Designing a nanobody against 7,8-dihydroneopterin aldolase

The target is 7,8-dihydroneopterin aldolase, an enzyme of folate synthesis, here from Actinomycetota. The site is a largely helical surface that mixes acidic, polar and hydrophobic side chains.

Target sequence: MTQKIQIKGLRVYGYHGVMEHERDEGQYFIIDASIKVDAKRASSTDDISNTVSYAEIAQLIADNVRHNPVNLLETLAQRIADEVLLAARPWAKSVKITVSKPDAPIDLYFDTVAVTAKAKRQS

Starting nanobody: QVQLQESGGGLVQAGGSLRLSCAASGSTISDISVGWYRQAPGKQREFVAISSPSIPIYAGSVKGRFTISRDNAKNTVYLQMNSLEPEDTAVYYCNVFLGDRYYWGQGTQVTVSA

Computed backbone of the complex, before any changes:
Amino acid sequence: MTQKIQIKGLRVYGYHGVMEHERDEGQYFIIDASIKVDAKRASSTDDISNTVSYAEIAQLIADNVRHNPVNLLETLAQRIADEVLLAARPWAKSVKITVSKPDAPIDLYFDTVAVTAKAKRQS
Amino acid sequence: QVQLQESGGGLVQAGGSLRLSCAASGSTISDISVGWYRQAPGKQREFVAISSPSIPIYAGSVKGRFTISRDNAKNTVYLQMNSLEPEDTAVYYCNVFLGDRYYWGQGTQVTVSA
């Protein structure tokens, strides 16, 4: 049985981007995370001592976005997905990360620019 | 280009303690998240802890027993491991993400005997 844990709308200030003002001034990034889990491992006896809570996962994501600026949104999204998957072993099967850049420096009307990356446990 | 070197592993009896070091050269890591991971024989590498400039995060299985810390003057991150159990036996690695890639150390063996 597979269950899904979601973190939606996590807002974090960071300095990712190719443009100099993005690296110097920064902007807010919005992170959505979806984690597919093995329900038998996570819920068999309410054993939270062997798992990373979603509060800790949210903090891991926030720290990832705050530090180590990268140029491409795709690179950031994949880095977050990889680190969350590793932090949630062995109970996580896959992680999907969407990183949104609502203040992207593009002279057009839009709500946001976003990239989605996925990391999967190799069986 | 950064190079990482773990040290401090060894053989210890259950209930004992070890302190691992992750020393970096070639780049300053004071503003960089440094992760600790471990791999037991025949198992996949798993997350242990991450030291960020703000708040450390721990895997549930080590929370309360392991503590991560930094010495920025030595460009080094430490993992203090207390109340060690045989299931903590593994090769321990540190890593950083810089530019577009991960950099890993060579690992240090920790063996916990019953």
């Amino acid at each position: 049985m597979t269950q899904k844990i979601q973190i939606k709308g996590l807002r974090v200030y960071g300095y990712h981007g190719v443009m100099e003002h993005e690296r110097d001034e920064g902007q807010y990034f919005i992170i959505d995370a979806s984690i597919k889990v093995d329900a038998k491992r996570a819920s068999s006896t309410d054993d939270i001592s062997n798992t990373v809570s979603y509060a800790e996962i949210a903090q891991l994501i926030a720290d990832n976005v705050r530090h180590n600026p990268v140029n491409l949104l795709e690179t950031l999204a994949q880095r977050i997905a990889d680190e969350v998957l590793l932090a949630a072993r062995p109970w996580a099967k896959s992680v999907k990360i969407t990183v949104s850049k609502p203040d992207a420096p593009i002279d057009l009307y839009f709500d946001t620019v976003a990239v989605t990356a996925k990391a999967k446990r190799q069986s | 280009q950064v190079q990482l070197q773990e040290s401090g592993g060894g053989l210890v009896q259950a209930g004992g303690s070890l302190r691992l070091s992750c020393a970096a050269s070639g780049s300053t890591i004071s503003d960089i998240s440094v992760g600790w991971y471990r791999q037991a024989p025949g198992k996949q590498r798993e997350f242990v802890a991450i030291s960020s400039p703000s708040i450390p995060i721990y895997a549930g299985s080590v929370k309360g027993r392991f503590t991560i810390s930094r010495d920025n003057a030595k460009n080094t991150v430490y993992l203090q491991m207390n109340s060690l159990e045989p299931e903590d036996t593994a090769v321990y690695y540190c890593n950083v993400f810089l530019g577009d890639r991960y950099y890993w150390g060579q690992g240090t063996q920790v063996t916990v005997s019953a």

All structures and binding changes here come from computation, and none has been observed experimentally. Numbering runs sequentially along each chain, without an antibody scheme. Mutations are always in the nanobody, and each design is compared with the baseline, the best design up to that point.

What does D31E do in CDR1?

Prediction: The design is predicted to bind worse. Asp31 only grazes the target's His67 and Asn68, and with the longer glutamate the model cannot place the nanobody reliably. So faint a contact does not explain the loss.

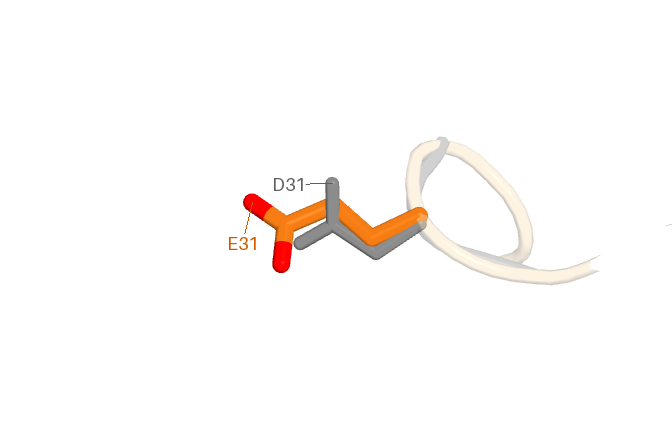
D31E, with no target residue near enough to draw; close-ups show old side chains in gray, new ones in orange and target residues in blue. Only one of the repeated predictions is pictured each time, with dashes for its possible hydrogen bonds; the description keeps to bonds found in a majority of the models.

What about I55L+G99S?

Prediction: This is a poorer predicted binder. Ile55 in CDR2 brushes the target's Gln59 and Asp63, and Gly99 in CDR3 brushes its Val70. No dependable pose remains, and the two effects cannot be separated.

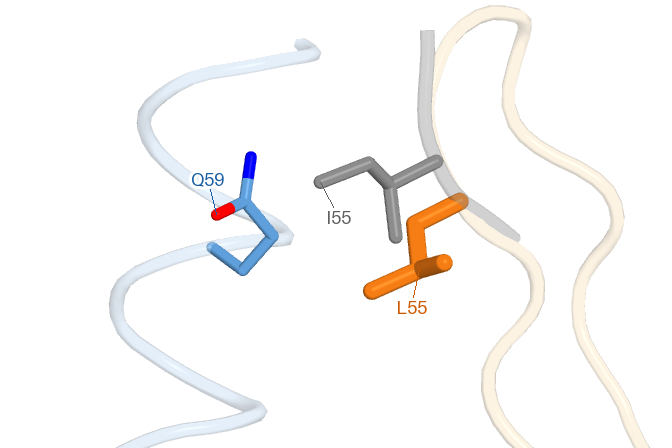
I55L beside target Gln59.

How does I32R+S54T+I57L fare?

Prediction: It is predicted to bind worse. Originally, Ile32 rests on target Asn68, Ser54 hydrogen-bonds to target Asp63, and Ile57 lies against target Gln59. The variant has no reliable pose, and any of the three mutations could be responsible.

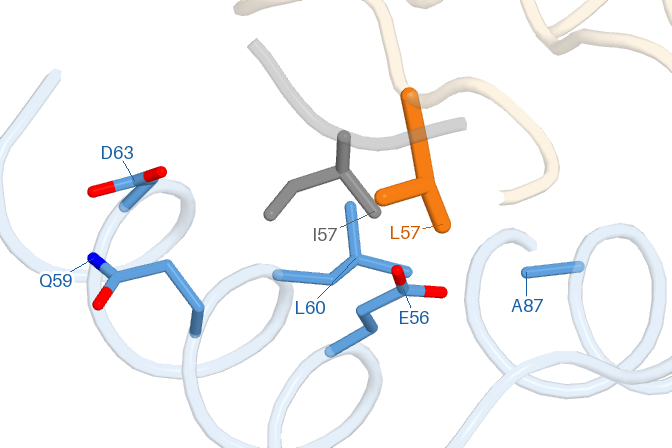
I57L with target Glu56, Gln59, Leu60, Asp63 and Ala87.

What happens with F97L in CDR3?

Prediction: The design is predicted to bind better and becomes the baseline. Phe97 lies against the target's Thr75 and Arg79, with a backbone hydrogen bond to its Asn68. Leucine keeps only the Arg79 contact and adds Glu83. Meanwhile, the nanobody's Pro53 meets target Asp63, and Ser54 gains a hydrogen bond to target Gln59, so the benefit may come from how CDR2 settles.

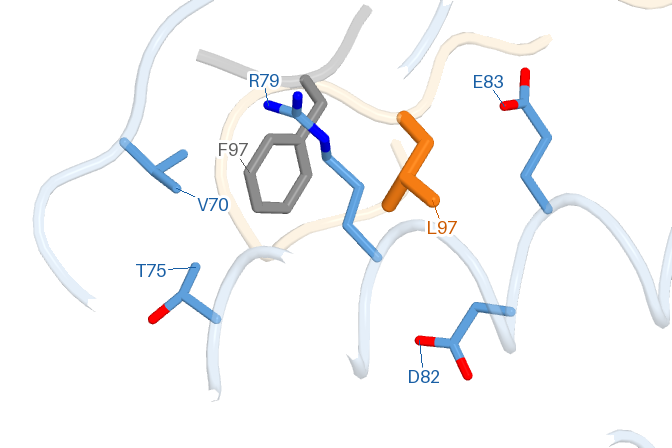
F97L with target Thr75, Arg79, Asp82 and Glu83.

And I55V+P56T+L97W?

Prediction: This is a better predicted binder, and all three mutations carry forward. Val55 keeps isoleucine's contacts with target Glu56 and Gln59 and adds the hydrophobic Leu60. Position 56 stays peripheral. Trp97 restores the backbone bond to target Asn68 and lies along Arg79 and Asp82, although Ser54 loses its bond to target Gln59. No single mutation can be credited.

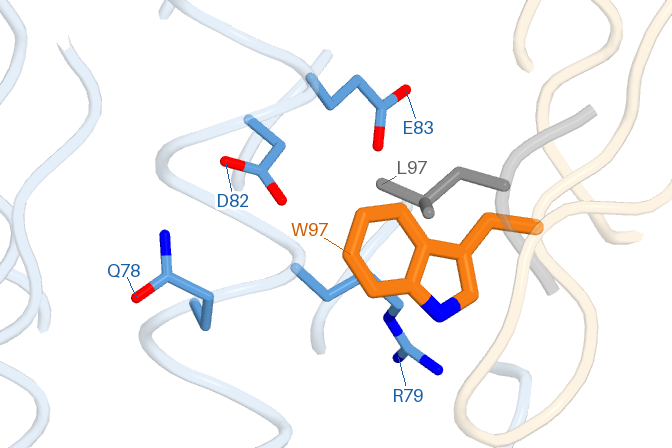
L97W with target Gln78, Arg79, Asp82 and Glu83.

What does A59R change?

Prediction: The design is predicted to bind worse. Ala59 has no lasting contact, and arginine merely skims the target's Asn50 and Pro90. It adds a charge without finding a salt bridge, though the contacts give no clear cause for the loss.

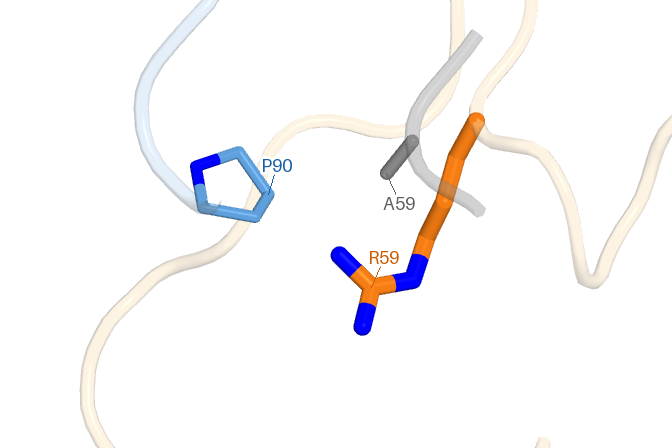
A59R near target Pro90.

How about G99Q?

Prediction: It is a poorer predicted binder. In this baseline, the Gly99 backbone hydrogen-bonds to target Asn68 and Arg79. Glutamine loses both bonds and makes only glancing contacts. Glycine may allow a close approach that a side chain hinders.

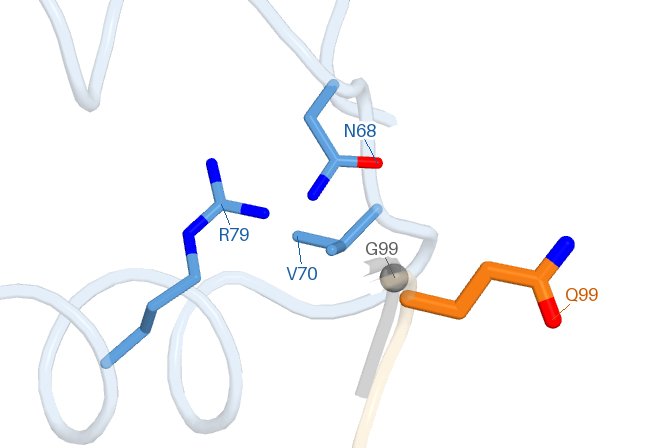
G99Q with target Asn68, Val70 and Arg79.

What comes of D31E+I32L+P53V?

Prediction: The combination is predicted to bind better and becomes the baseline. Positions 31 and 32 keep their respective contacts with target His67 and Asn68. Val53 lies against His67 and makes a backbone hydrogen bond to target Asp63, plausibly because valine has the amide hydrogen that proline lacks. Ser54 regains its bond to target Gln59, while Gly99 loses both backbone bonds. Valine's role is an inference, since it is not tested alone.

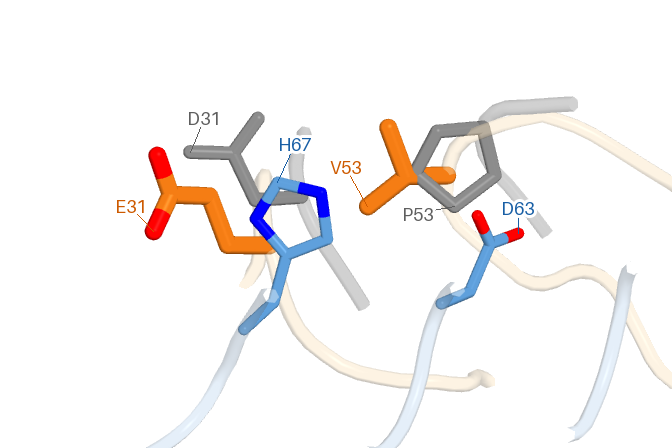
P53V and D31E with target Asp63 and His67.

What is the effect of N95I+Y102I in CDR3?

Prediction: This design is predicted to bind worse. Position 95 makes no sustained contact before or after. Tyr102 hydrogen-bonds to target Asp82, which isoleucine cannot do with its side chain, and framework Phe47 trades target Leu86 and Arg89 for Ala87. Either loss could contribute.

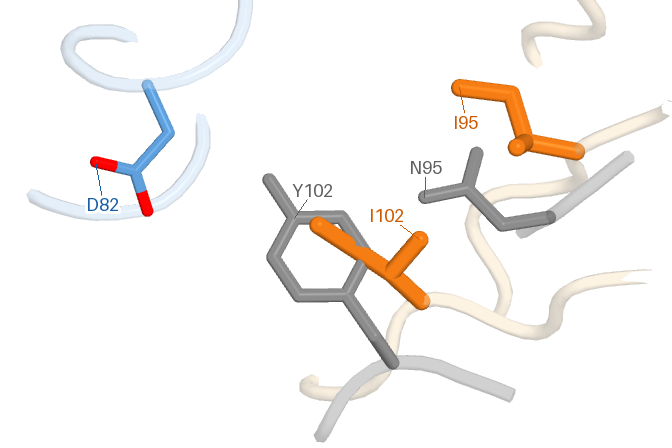
Y102I and N95I, with target Asp82.

What if E31D+W97F restores two starting residues?

Prediction: The result is a better predicted binder and the new baseline. Asp31 touches target His67 more lightly than glutamate does. Phe97 keeps the backbone bond to target Asn68 and the contacts with Thr75 and Arg79, giving up Gln78 and Asp82. The smaller ring may fit more comfortably, but the contacts alone do not explain the gain.

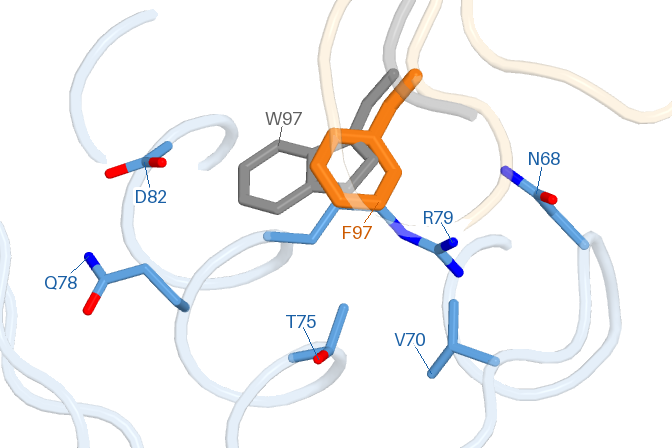
W97F with target Asn68, Thr75, Gln78, Arg79 and Asp82.

How does S52V+S54L+F97W compare?

Prediction: It is predicted to bind far worse, with no trustworthy pose. Both serines hydrogen-bond to target Asp63, and Ser54 also bonds to target Gln59. Hydrophobic replacements remove the hydroxyls that suit these polar partners. That seems the likelier cause, since earlier baselines accommodate Trp97.

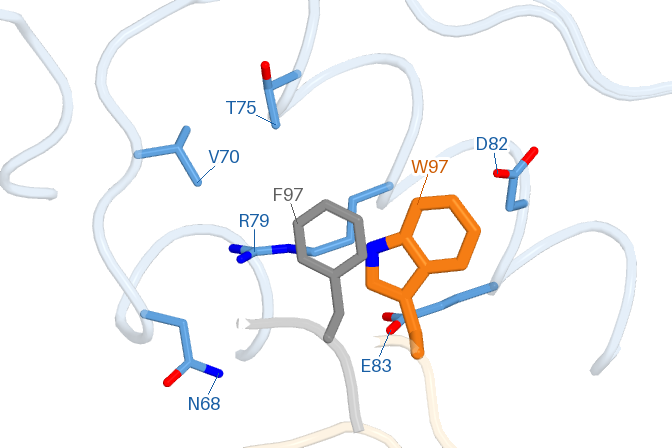
F97W with target Asn68, Thr75, Arg79 and Asp82.

What does D31E do in this background?

Prediction: Predicted binding is about unchanged, so Asp31 stays. Glutamate turns a faint touch on target His67 into a fuller contact without evident benefit. This suggests that W97F drives the gain from E31D+W97F. It also shows that a mutation's predicted effect can depend on its background.

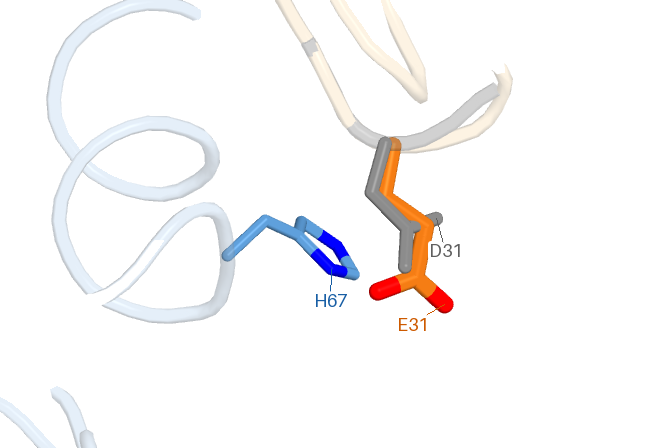
D31E beside target His67.

What follows from S54N+V55L?

Prediction: This is a far poorer predicted binder, and its pose shifts. Asn54 hydrogen-bonds to target His67 in place of serine's partners, Gln59 and Asp63. Leu55 keeps target Gln59 and Leu60 but exchanges Glu56 for Asp63. Ser33 also loses its bond to target Glu83. The larger side chains may push CDR2 out of position.

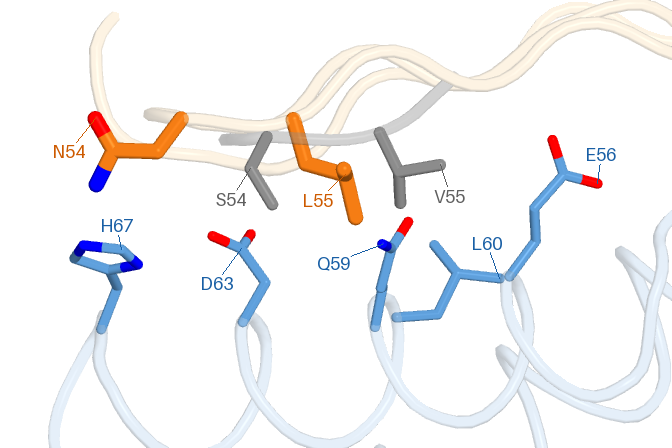
V55L and S54N with target Glu56, Gln59, Leu60, Asp63 and His67.

And V53P+Y102E?

Prediction: The design is predicted to bind far worse and cannot be placed with confidence. Proline cannot donate Val53's backbone bond to target Asp63. Tyr102 by now only skirts target Arg79, Asp82 and Glu83, but glutamate there could be repelled by the two acids. Both explanations are tentative.

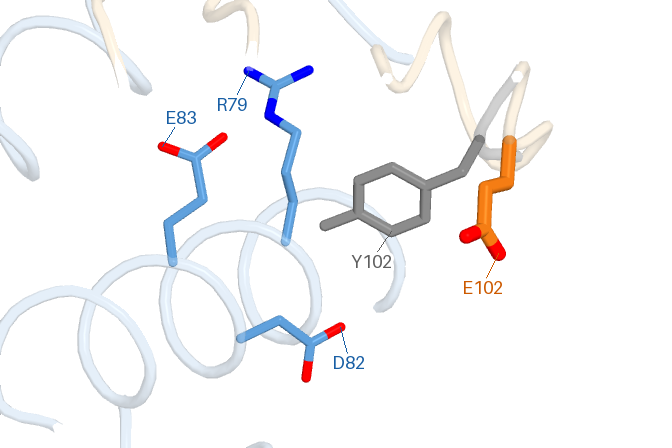
Y102E near target Arg79, Asp82 and Glu83, with the variant laid onto the earlier pose.

What does S52P+S54K+I57F produce?

Prediction: It is a far poorer predicted binder, with a different pose. Positions 52 and 54 abandon target Asp63: Pro52 meets Leu60, while Lys54 reaches Glu83 and Leu86. Position 57 leaves the target's Glu56, Leu60 and Ala87 for its Asn64, His67, Asn68 and Arg79. These new contacts apparently fail to replace the serine bonds.

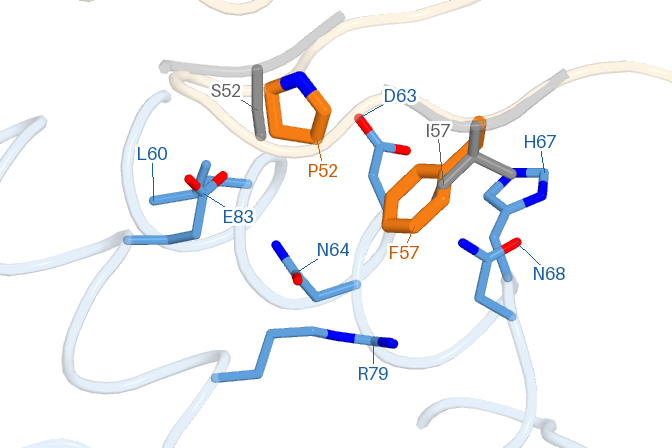
I57F and S52P with target Leu60, Asp63, His67, Asn68 and Arg79, with the old binder laid onto the new pose.

How does D31T+L32T+F97Y fare?

Prediction: This design is predicted to bind far worse. Thr31 rests on target His67, but Thr32 loses most of leucine's contact with target Asn68. Tyr97 keeps the backbone bond and gains a hydrogen bond to target Asp82 while leaving Thr75. Ile50 loses contact with target Glu83. The added bond does not rescue the combination, and no one mutation can be blamed.

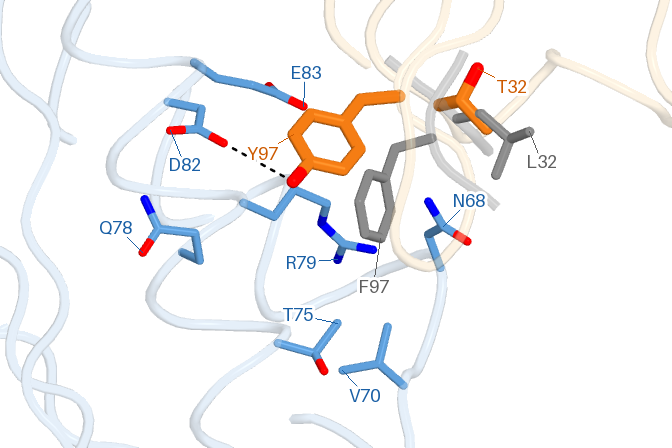
F97Y and L32T with target Asn68, Thr75, Arg79, Asp82 and Glu83.

The best design overall is the baseline reached with E31D+W97F. It differs from the start by I32L+P53V+I55V+P56T and is a far better predicted binder, with a confidently modelled interface.

Final nanobody: QVQLQESGGGLVQAGGSLRLSCAASGSTISDLSVGWYRQAPGKQREFVAISSVSVTIYAGSVKGRFTISRDNAKNTVYLQMNSLEPEDTAVYYCNVFLGDRYYWGQGTQVTVSA

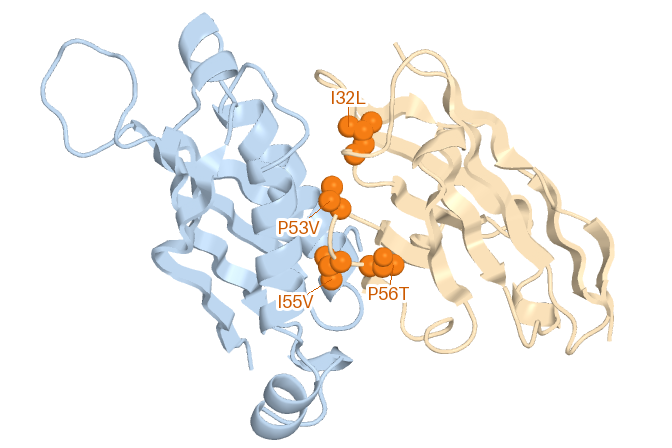
The final complex, with the target in pale blue, the nanobody in pale orange and side chains that differ from the start as orange spheres.

The predictions favor a CDR2 built around target Asp63 and Gln59: small hydroxyl side chains at nanobody positions 52 and 54, with valine between them offering a backbone bond. Compact hydrophobic residues, Val55 and Ile57, cover target Leu60 and its neighbors. In CDR1, Leu32 meets target Asn68 and Ser33 bonds to target Glu83, while framework Tyr37 and Phe47 cover target Leu86. In the later background, phenylalanine is favored at 97, against target Thr75 and Arg79.

The predictions disfavor arginine at 59 and glutamine at 99. Designs that replace Ser52, Ser54 or Tyr102, restore Pro53, or put leucine at 55 are also predicted to bind worse, although those mutations are only tried in combination.